# Designing a minibinder against a DUF2147 protein

The target is a DUF2147 domain-containing protein from a Bacteroidales bacterium.

Target sequence: MKLKCISRLLSAALTLVLALPYITYGQDLPENEILGFWVDERGETRSEFYRNEDGTFCAKVLWHVDPKKQDRINLVFIKGMHYNASDNTWTTSYMYSPDHRLTARGTLWIKDGVLYVKGRKFGISATRRFFRAE

Starting minibinder: EEEEEEEEEINLDEDNIEKLTAALKKIEKRFEKLLKKIAKKIYHGAPPSELKKLLDKTPFYKNMIKYLKKRLKKKKKKKKQQ

The predicted pose of the binder on its target:
């Protein structure tokens, strides 16, 4: 156990030491830019965007500012999201809003480091911004 | 799907009182059109499956209108406190 942990730590440290030019290799897939932690523009939620076991992208709530909405932690509000290389977007048919208790279609894109999240249902749309978490 | 070709998208991105008020009025008008369409199809004996597709849209419009009215009331209250 300890030898495997030390080997993994040494591998990670070696990657960091050797990877000043190689850190850019880990970011060569544009679809992976959405991965990681994001905070909505109002500072109300922190969310994780991740790749699910089925190969699709998902997002879940990690933290919520409102003490009355702590039941939303670990809520997966985006499921089955796919990257579209033709226009550099991510799209899904399942984006859930617990505040409105509705599911909408989602279109997401990143511009200048800002994640834009557009939901649409029955000809009505809204876009929110998410900022990468520190 | 059904309204995508005839009506422009109603965009809620702008969060000011004027823009949200205009969006609410457009959404209320669309809901009125939907209810009139449902009433007309009932009068002409439309099949239950066709009616269901239209009726299934009514909770969305009701909830959206309720939400926008609450949001506008909140914004007007905050503006008065300043």
């Amino acid at each position: 156990m300890k030898l495997k942990c030390i080997s993994r730590l040494l591998s990670a440290a070696l990657t960091l030491v050797l990877a000043l030019p190689y850190i850019t290799y880990g970011q060569d897939l544009p679809e992976n830019e959405i991965l990681g932690f994001w905070v909505d523009e109002r500072g109300e939620t922190r969310s994780e965007f991740y790749r699910n076991e089925d190969g699709t992208f998902c997002a879940k709530v990690l933290w919520h500012v409102d003490p009355k909405k702590q039941d939303r932690i670990n809520l997966v509000f985006i499921k089955g999201m796919h990257y579209n290389a033709s226009d550099n977007t991510w799209t899904t048919s399942y984006m859930y809003s617990p505040d409105h208790r509705l599911t909408a279609r989602g279109t997401l894109w990143i511009k200048d480091g800002v994640l834009y999240v557009k939901g649409r249902k029955f000809g009505i749309s809204a876009t929110r911004r998410f900022f990468r978490a520190e | 799907e059904e309204e995508e070709e005839e009506e422009e998208e109603i965009n809620l991105d702008e969060d000011n009182i004027e823009k949200l008020t205009a969006a609410l009025k457009k959404i209320e008008k669309r809901f009125e059109k939907l209810l009139k369409k449902i009433a007309k199809k009932i009068y002409h004996g439309a099949p239950p499956s066709e009616l269901k597709k239209l009726l299934d849209k009514t909770p969305f419009y009701k909830n959206m209108i309720k939400y926008l009215k609450k949001r506008l009331k909140k914004k007007k209250k905050k503006k008065k406190q300043q």

Every complex here is a computer model, and every binding outcome is a prediction drawn from those models, not a measurement.

## Along the target strand at S125

Step 1 is E3W+E9S+D15Q+I27M. Predicted verdict: a large loss. In the parent, the starting design, E9 forms salt bridges with target K118 and R120, D15 pairs with target R42, and I27 rests against target I124. The variant has no reliable pose. Neutral serine and glutamine cannot form salt bridges, which plausibly matters on such a basic surface.

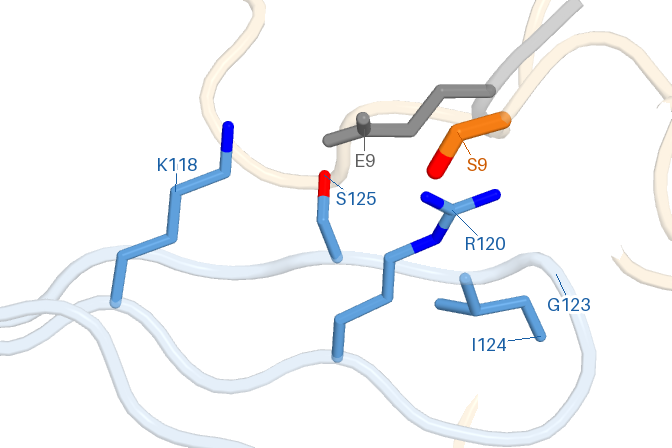
E9S near target K118, R120 and S125, with the old side chain gray, the new one orange and target residues blue. Only one of the repeated predictions is pictured each time, with dashes for its possible hydrogen bonds; a bond that most other predictions lack is treated as absent in the text.

For step 2, E9G+L12Y+D13Q+Y67K, predicted binding is much lower. The parent's L12 lies against target I124, D13 hydrogen-bonds to target T127, and Y67 leans on target H100. All of these change along with E9, and the model cannot place the variant with confidence, so the blame cannot be divided.

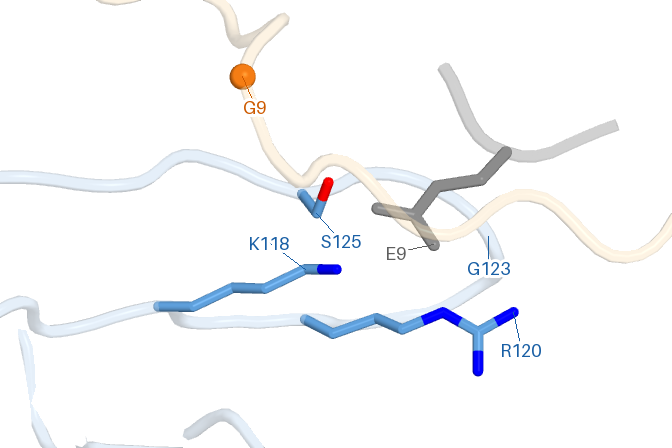
E9G near target K118, R120 and S125, with the variant laid onto the earlier design's pose.

In step 3, the E9T+I10H variant's modeled grip is far looser than before. Binder I10, in strand 1, pairs its backbone with target G123 and S125 while its side chain touches target I124. Histidine is more polar, and threonine lacks E9's charge and reach. Either could explain why no dependable pose emerges.

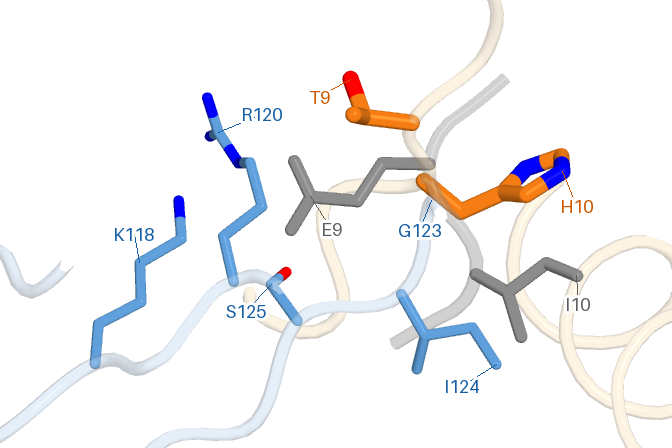
E9T+I10H beside target K118, R120 and G123 to S125.

## Helix 3 and the residues flanking strand 1

The thing to know about step 4, N11E+M64I, is that it strengthens the predicted interaction. The new side chains do little directly: E11 grazes target S125 and T127, and I64 brushes target I124, where methionine had no steady contact. Elsewhere, binder E14 gains a salt bridge to target R128 and binder Y61 a hydrogen bond to the backbone of target F122, while binder D13 loses its hydrogen bonds to target T127. The benefit may therefore be indirect. This variant becomes the parent.

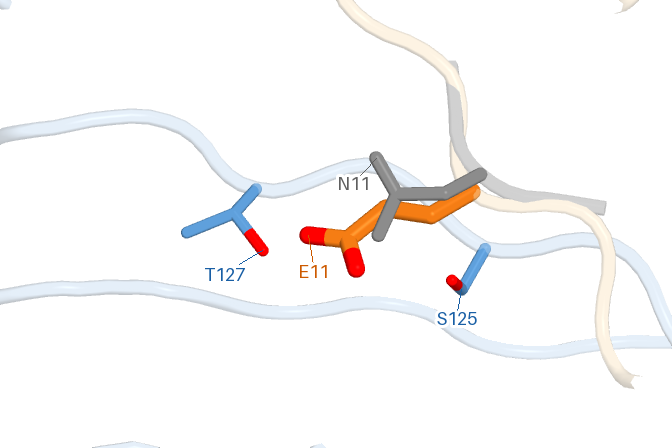
N11E beside target S125 and T127.

Step 5 is N63K+L68Y+K75L+K80A, all in helix 3. Predicted verdict: a gain. None of the old residues held the target steadily. Now K63 hydrogen-bonds to the backbone of target R101 and lies along target L102, while Y68 both stacks against and hydrogen-bonds to target H100. Lysine's long stem and tyrosine's hydroxyl-tipped ring each combine packing with a polar contact. They are the likeliest contributors, since L75 and A80 make no lasting contact. Binder Y61 loses its new hydrogen bond, and all four substitutions carry forward.

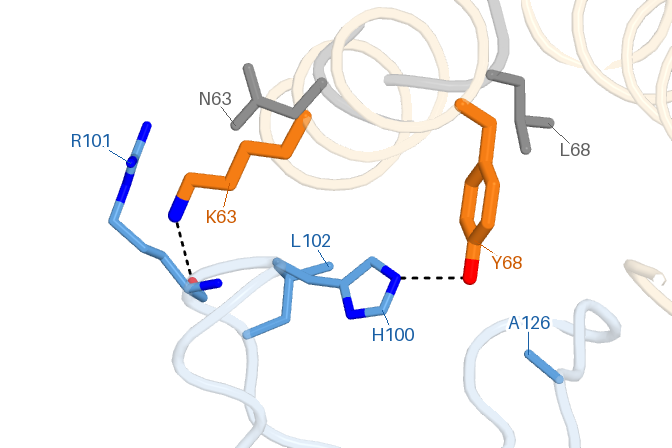
N63K+L68Y beside target H100, R101 and L102.

For step 6, E4D+E8P, predicted binding is about steady. Binder position 4, in helix 1, stays clear of the target, and loop position 8 only skims target G123 with either residue. These acids appear to contribute little, and the parent is kept.

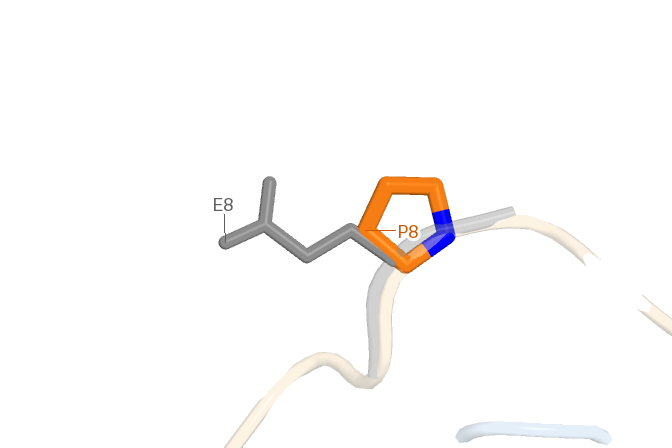
E8P, with no target residue close enough to be drawn.

In step 7, the E14D+D15E+K57T+I64V variant's modeled grip is looser than before. Binder E14 reached both R42 and R128 on the target. The shorter aspartate keeps R42 but drops R128, and sits near the like charge of target E41. Valine, also shorter, loses I64's contact with target I124, and the hydrogen bonds from binder K63, Y67 and Y68 disappear. E15 and T57 keep their predecessors' contacts, so lost reach at 14 and 64 is a reasonable suspect.

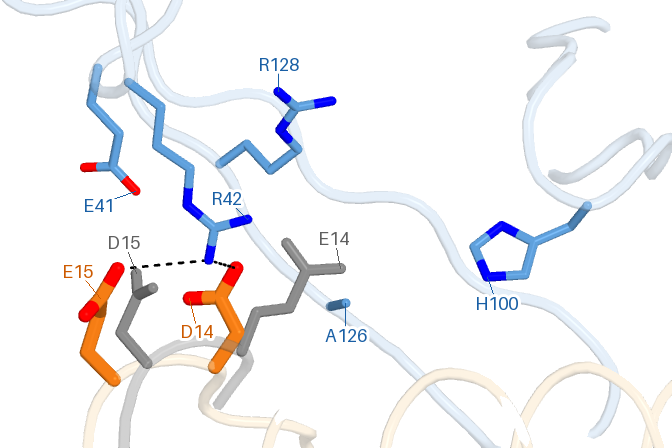
E14D+D15E near target E41, R42 and R128.

The thing to know about step 8, D15H+R30Q+Y67R+R71Y, is that it greatly weakens the predicted interaction, leaving no trustworthy pose. The parent's D15 pairs with target R42, R30 hydrogen-bonds to the backbone of target G123, and Y67 contacts target D99, H100 and R128. R71Y removes a positive charge near target R42, but Y67R introduces one where the tyrosine met R128, which may be unfavorable.

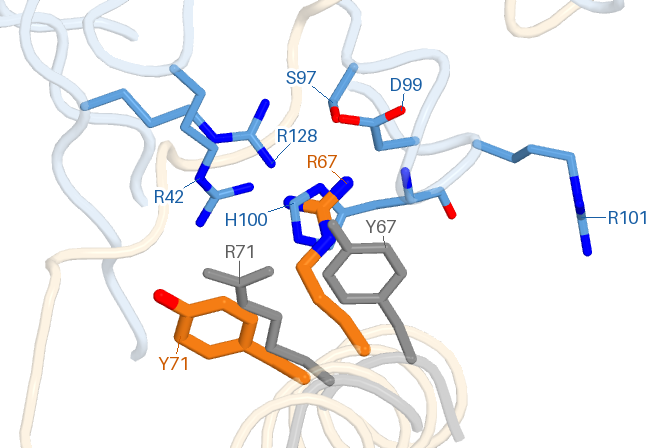
Y67R+R71Y near target R42, D99, H100 and R128, with the variant laid onto the earlier design's pose.

## The patch around target L102, F122 and I124

Step 9 is E8K+E14K+F60L+I64L. Predicted verdict: a large loss. In the parent, F60 covers target L102, K121, F122 and I124, and I64 also meets I124. Both stay hydrophobic, whereas E14K reverses a charge that paired with target R42 and R128. Repulsion is a plausible cause, though the pose is too uncertain to check.

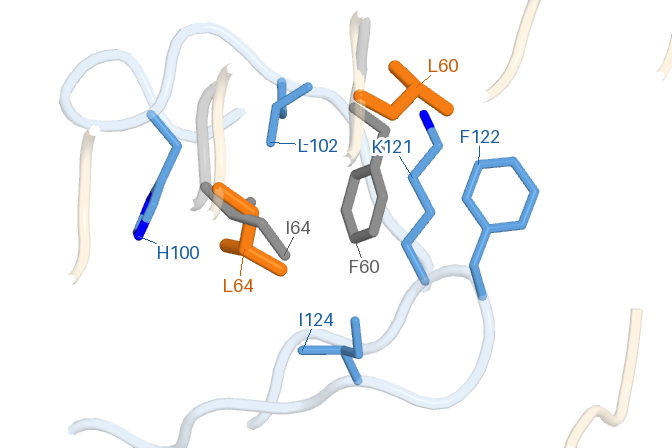
F60L+I64L near target L102, F122 and I124, with the variant laid onto the earlier design's pose.

For step 10, E11K+D15E+F60M+R71H, predicted binding is lower, and the contacts do not show why. M60 touches the same target residues as phenylalanine, E15 keeps the bridge to target R42, and H71 replaces a like-charge encounter with R42 by a hydrogen bond. K11, like the glutamate before it, hardly meets the target.

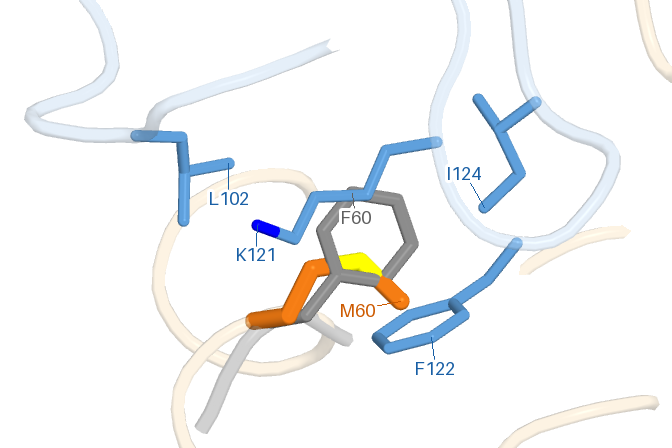
F60M against target L102, K121, F122 and I124.

In step 11, the E14L+F60H+K63L+Y68M variant's modeled grip is far looser than before. L14 cannot form the salt bridges to target R42 and R128. L63 shifts onto target H100, giving up the hydrogen bond to target R101, while M68 lets go of H100 and H60 no longer reaches target I124. Trading polar side chains for greasy ones seems a poor fit for this rim of the patch.

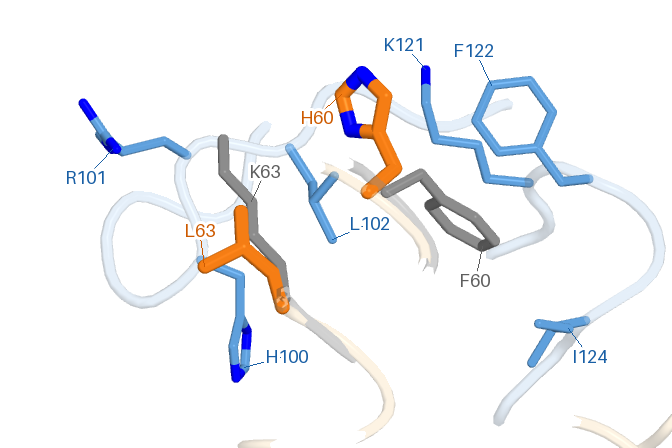
F60H+K63L near target H100 to L102, K121, F122 and I124.

## Strand pairing and the charges beside it

The thing to know about step 12, E9D+I10T+L12F+D15R, is that it greatly weakens the predicted interaction. The pose shifts, although T10 and F12 preserve the backbone pairing with the target strand. D9 keeps the bridge to target R120 but loses K118 and S125. R15 gives up target R42 and lands near another positive charge, target R129. Strand pairing alone appears insufficient when the flanking charges are mismatched.

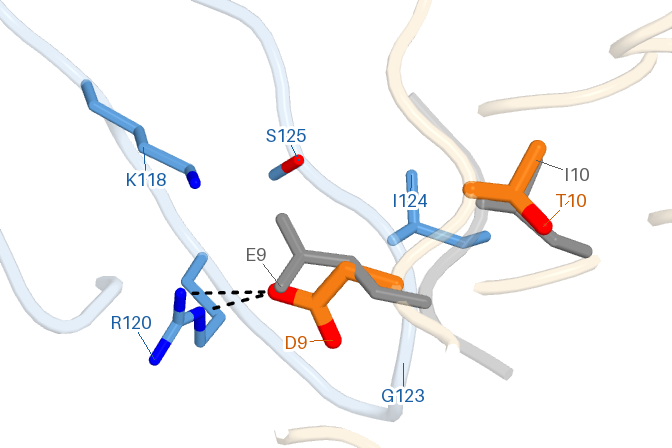
E9D+I10T beside target K118, R120 and G123 to S125.

Step 13 is E11I+I27F+K57S+Y61L. Predicted verdict: a large loss. I11 has no steady contact, F27 and S57 still meet target I124 and F122 respectively, and L61 only grazes I124, which tyrosine pressed against. The binder shifts: its E9 loses target K118, R120 and S125, and its E7 takes over K118 and S125. Reshaping the side chains around target I124 may have disturbed the alignment.

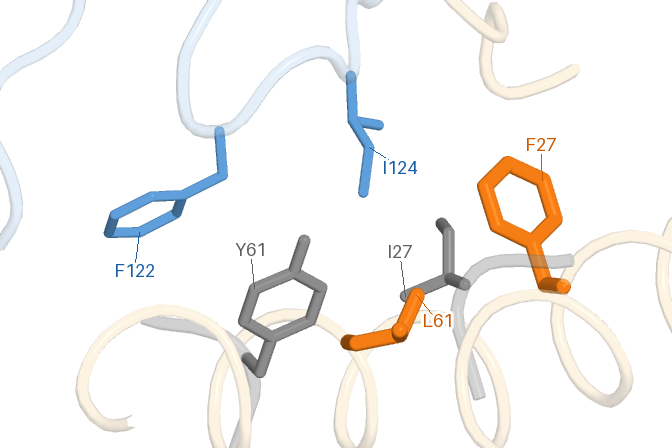
Y61L+I27F near target F122 and I124.

For step 14, L12V+K78M, predicted binding is roughly unchanged. Valine, well suited to strands, keeps the backbone pairing with target S125 but loses leucine's packing on target I124 and A126. Binder I10 and E14 pick up those respective contacts, perhaps compensating. Binder position 78 stays off the interface, and neither substitution is retained.

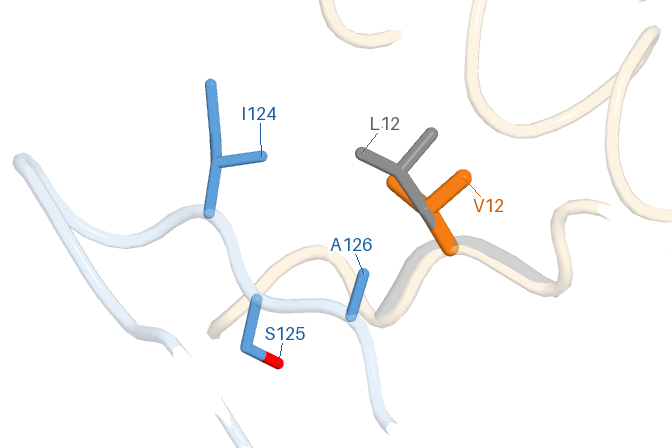
L12V beside target I124, S125 and A126.

In step 15, the E9T+K63Q variant's modeled grip is looser than before. T9 hydrogen-bonds to target R120 in place of E9's salt bridges, although binder E11 steps in to pair with target K118. Q63 leaves target R101 and L102 for H100, and binder Y68 loses its hydrogen bond to H100. Both neutral replacements thus appear to be incomplete stand-ins for the long, charged originals.

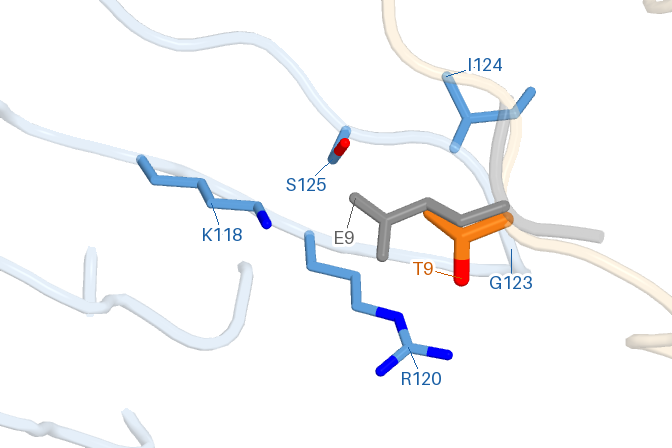
E9T near target K118, R120, I124 and S125.

The thing to know about step 16, E9Y+E11M+L12K+I27V, is that it greatly weakens the predicted interaction. It removes two binder acids near target K118, puts a charge where L12 lay against target I124 and A126, and trims I27, another partner of I124. No convincing pose results, so these remain chemical suspicions.

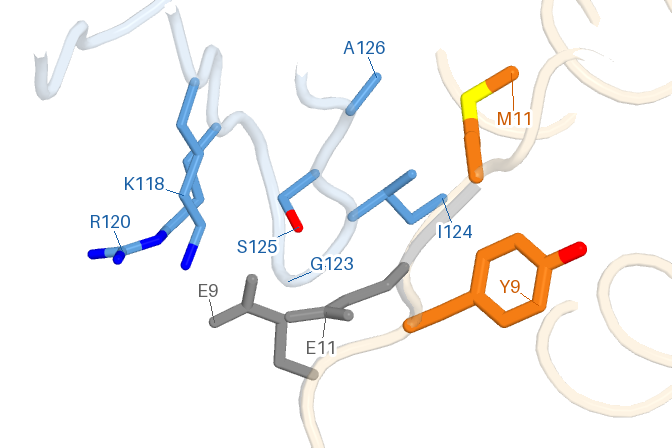
E9Y+E11M near target K118, R120 and S125.

## Helix 3 at target F122

Step 17 is E5D+K57M+P59E+F60A. Predicted verdict: a gain. M57 keeps lysine's contact with target F122, now with an uncharged side chain suited to an aromatic ring. A60 loses target I124 but still touches L102, K121 and F122. Binder Y61 regains its hydrogen bond to the F122 backbone, and binder I64 now reaches target L102.

A large ring at 60 is evidently dispensable in this setting, and alanine may let the helix settle more snugly. D5 and E59 make no steady contact, though removing a proline could help the helix. No substitution is isolated, and all four enter the parent.

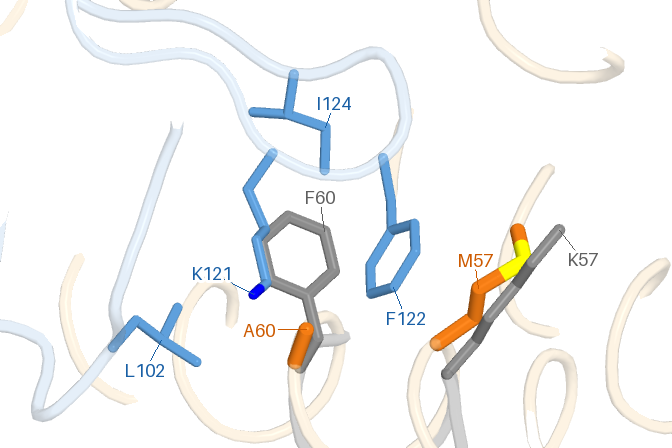
F60A+K57M against target L102, K121, F122 and I124.

For step 18, D15E+Y61R, predicted binding is much lower. E15 retains the bridge to target R42. R61 lies against target F122 but loses tyrosine's hydrogen bond to that backbone and its packing on target I124. The hydrogen bonds from binder R30, K63 and Y68 vanish too. This points toward position 61, although D15E also appeared in the losses at steps 7 and 10 and cannot be cleared.

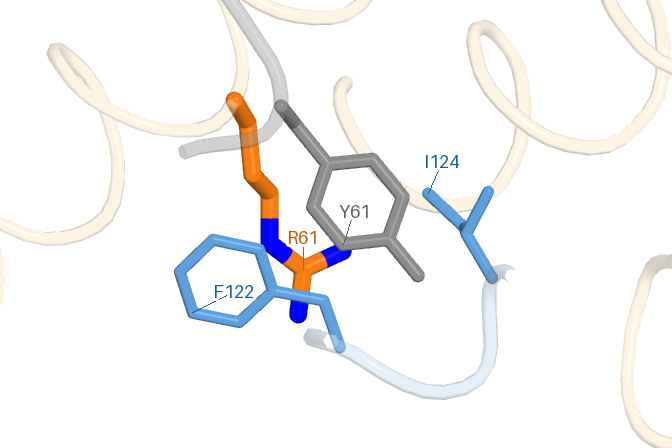
Y61R near target F122 and I124.

In step 19, the E9F+E14K+R30D+Y61Q variant's modeled grip is far looser than before. The substitutions remove the acid facing target K118 and R120, reverse the one facing target R42 and R128, and replace the side chains that hydrogen-bond to the target backbone at G123 and F122. The model finds no pose it can trust.

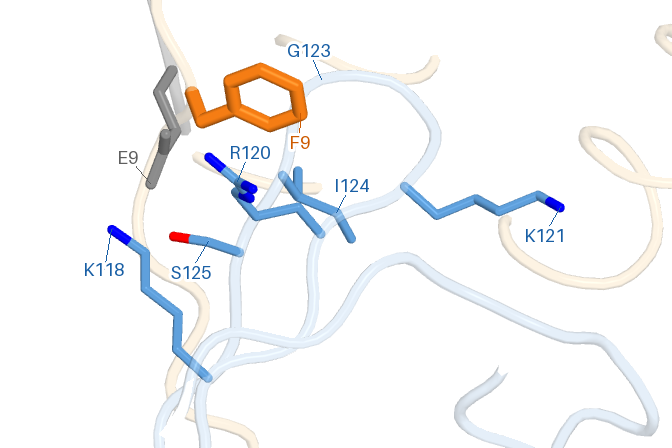
E9F near target K118, R120 and S125.

## What this target wants

The best design comes from step 17 and combines the substitutions from steps 4, 5 and 17. Its modeled interface is confident, and its predicted binding is far better than the starting design's.

Final sequence: EEEEDEEEEIELDEDNIEKLTAALKKIEKRFEKLLKKIAKKIYHGAPPSELKKLLDMTEAYKKIIKYYKKRLKKLKKKKAQQ

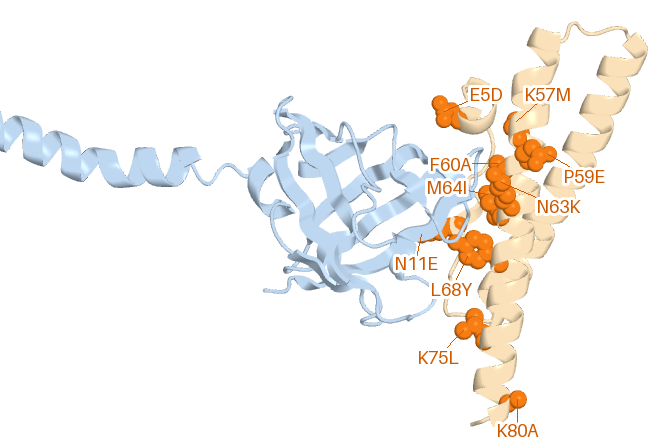
The whole final complex, with the target pale blue, the binder pale orange and side chains that differ from the start as orange spheres.

The predictions favor a short binder strand, at positions 10 to 12, paired with the target backbone at G123 and S125 and flanked by acids. Binder E9 serves target K118 and R120, E14 serves R42 and R128, and D15 also serves R42. Glutamate's length seems useful at 9 and 14. Every variant that altered one of these three acids fared worse, though always alongside other substitutions.

Around target L102, F122 and I124, the models favor nonpolar packing from binder L12, I27, M57, A60 and I64, with valine tolerated at 12 and no need for bulk at 60. At the rim they favor side chains that both pack and hydrogen-bond: binder Y61 at target F122 and I124, K63 at R101 and L102, and Y68 at H100. Binder Y67 adds packing on target D99 and H100, and binder R30 bonds to the backbone of target G123.

The predictions argue against neutralizing or reversing the binder's key acids, and against replacing its rim tyrosines or K63 with side chains that lose those hydrogen bonds.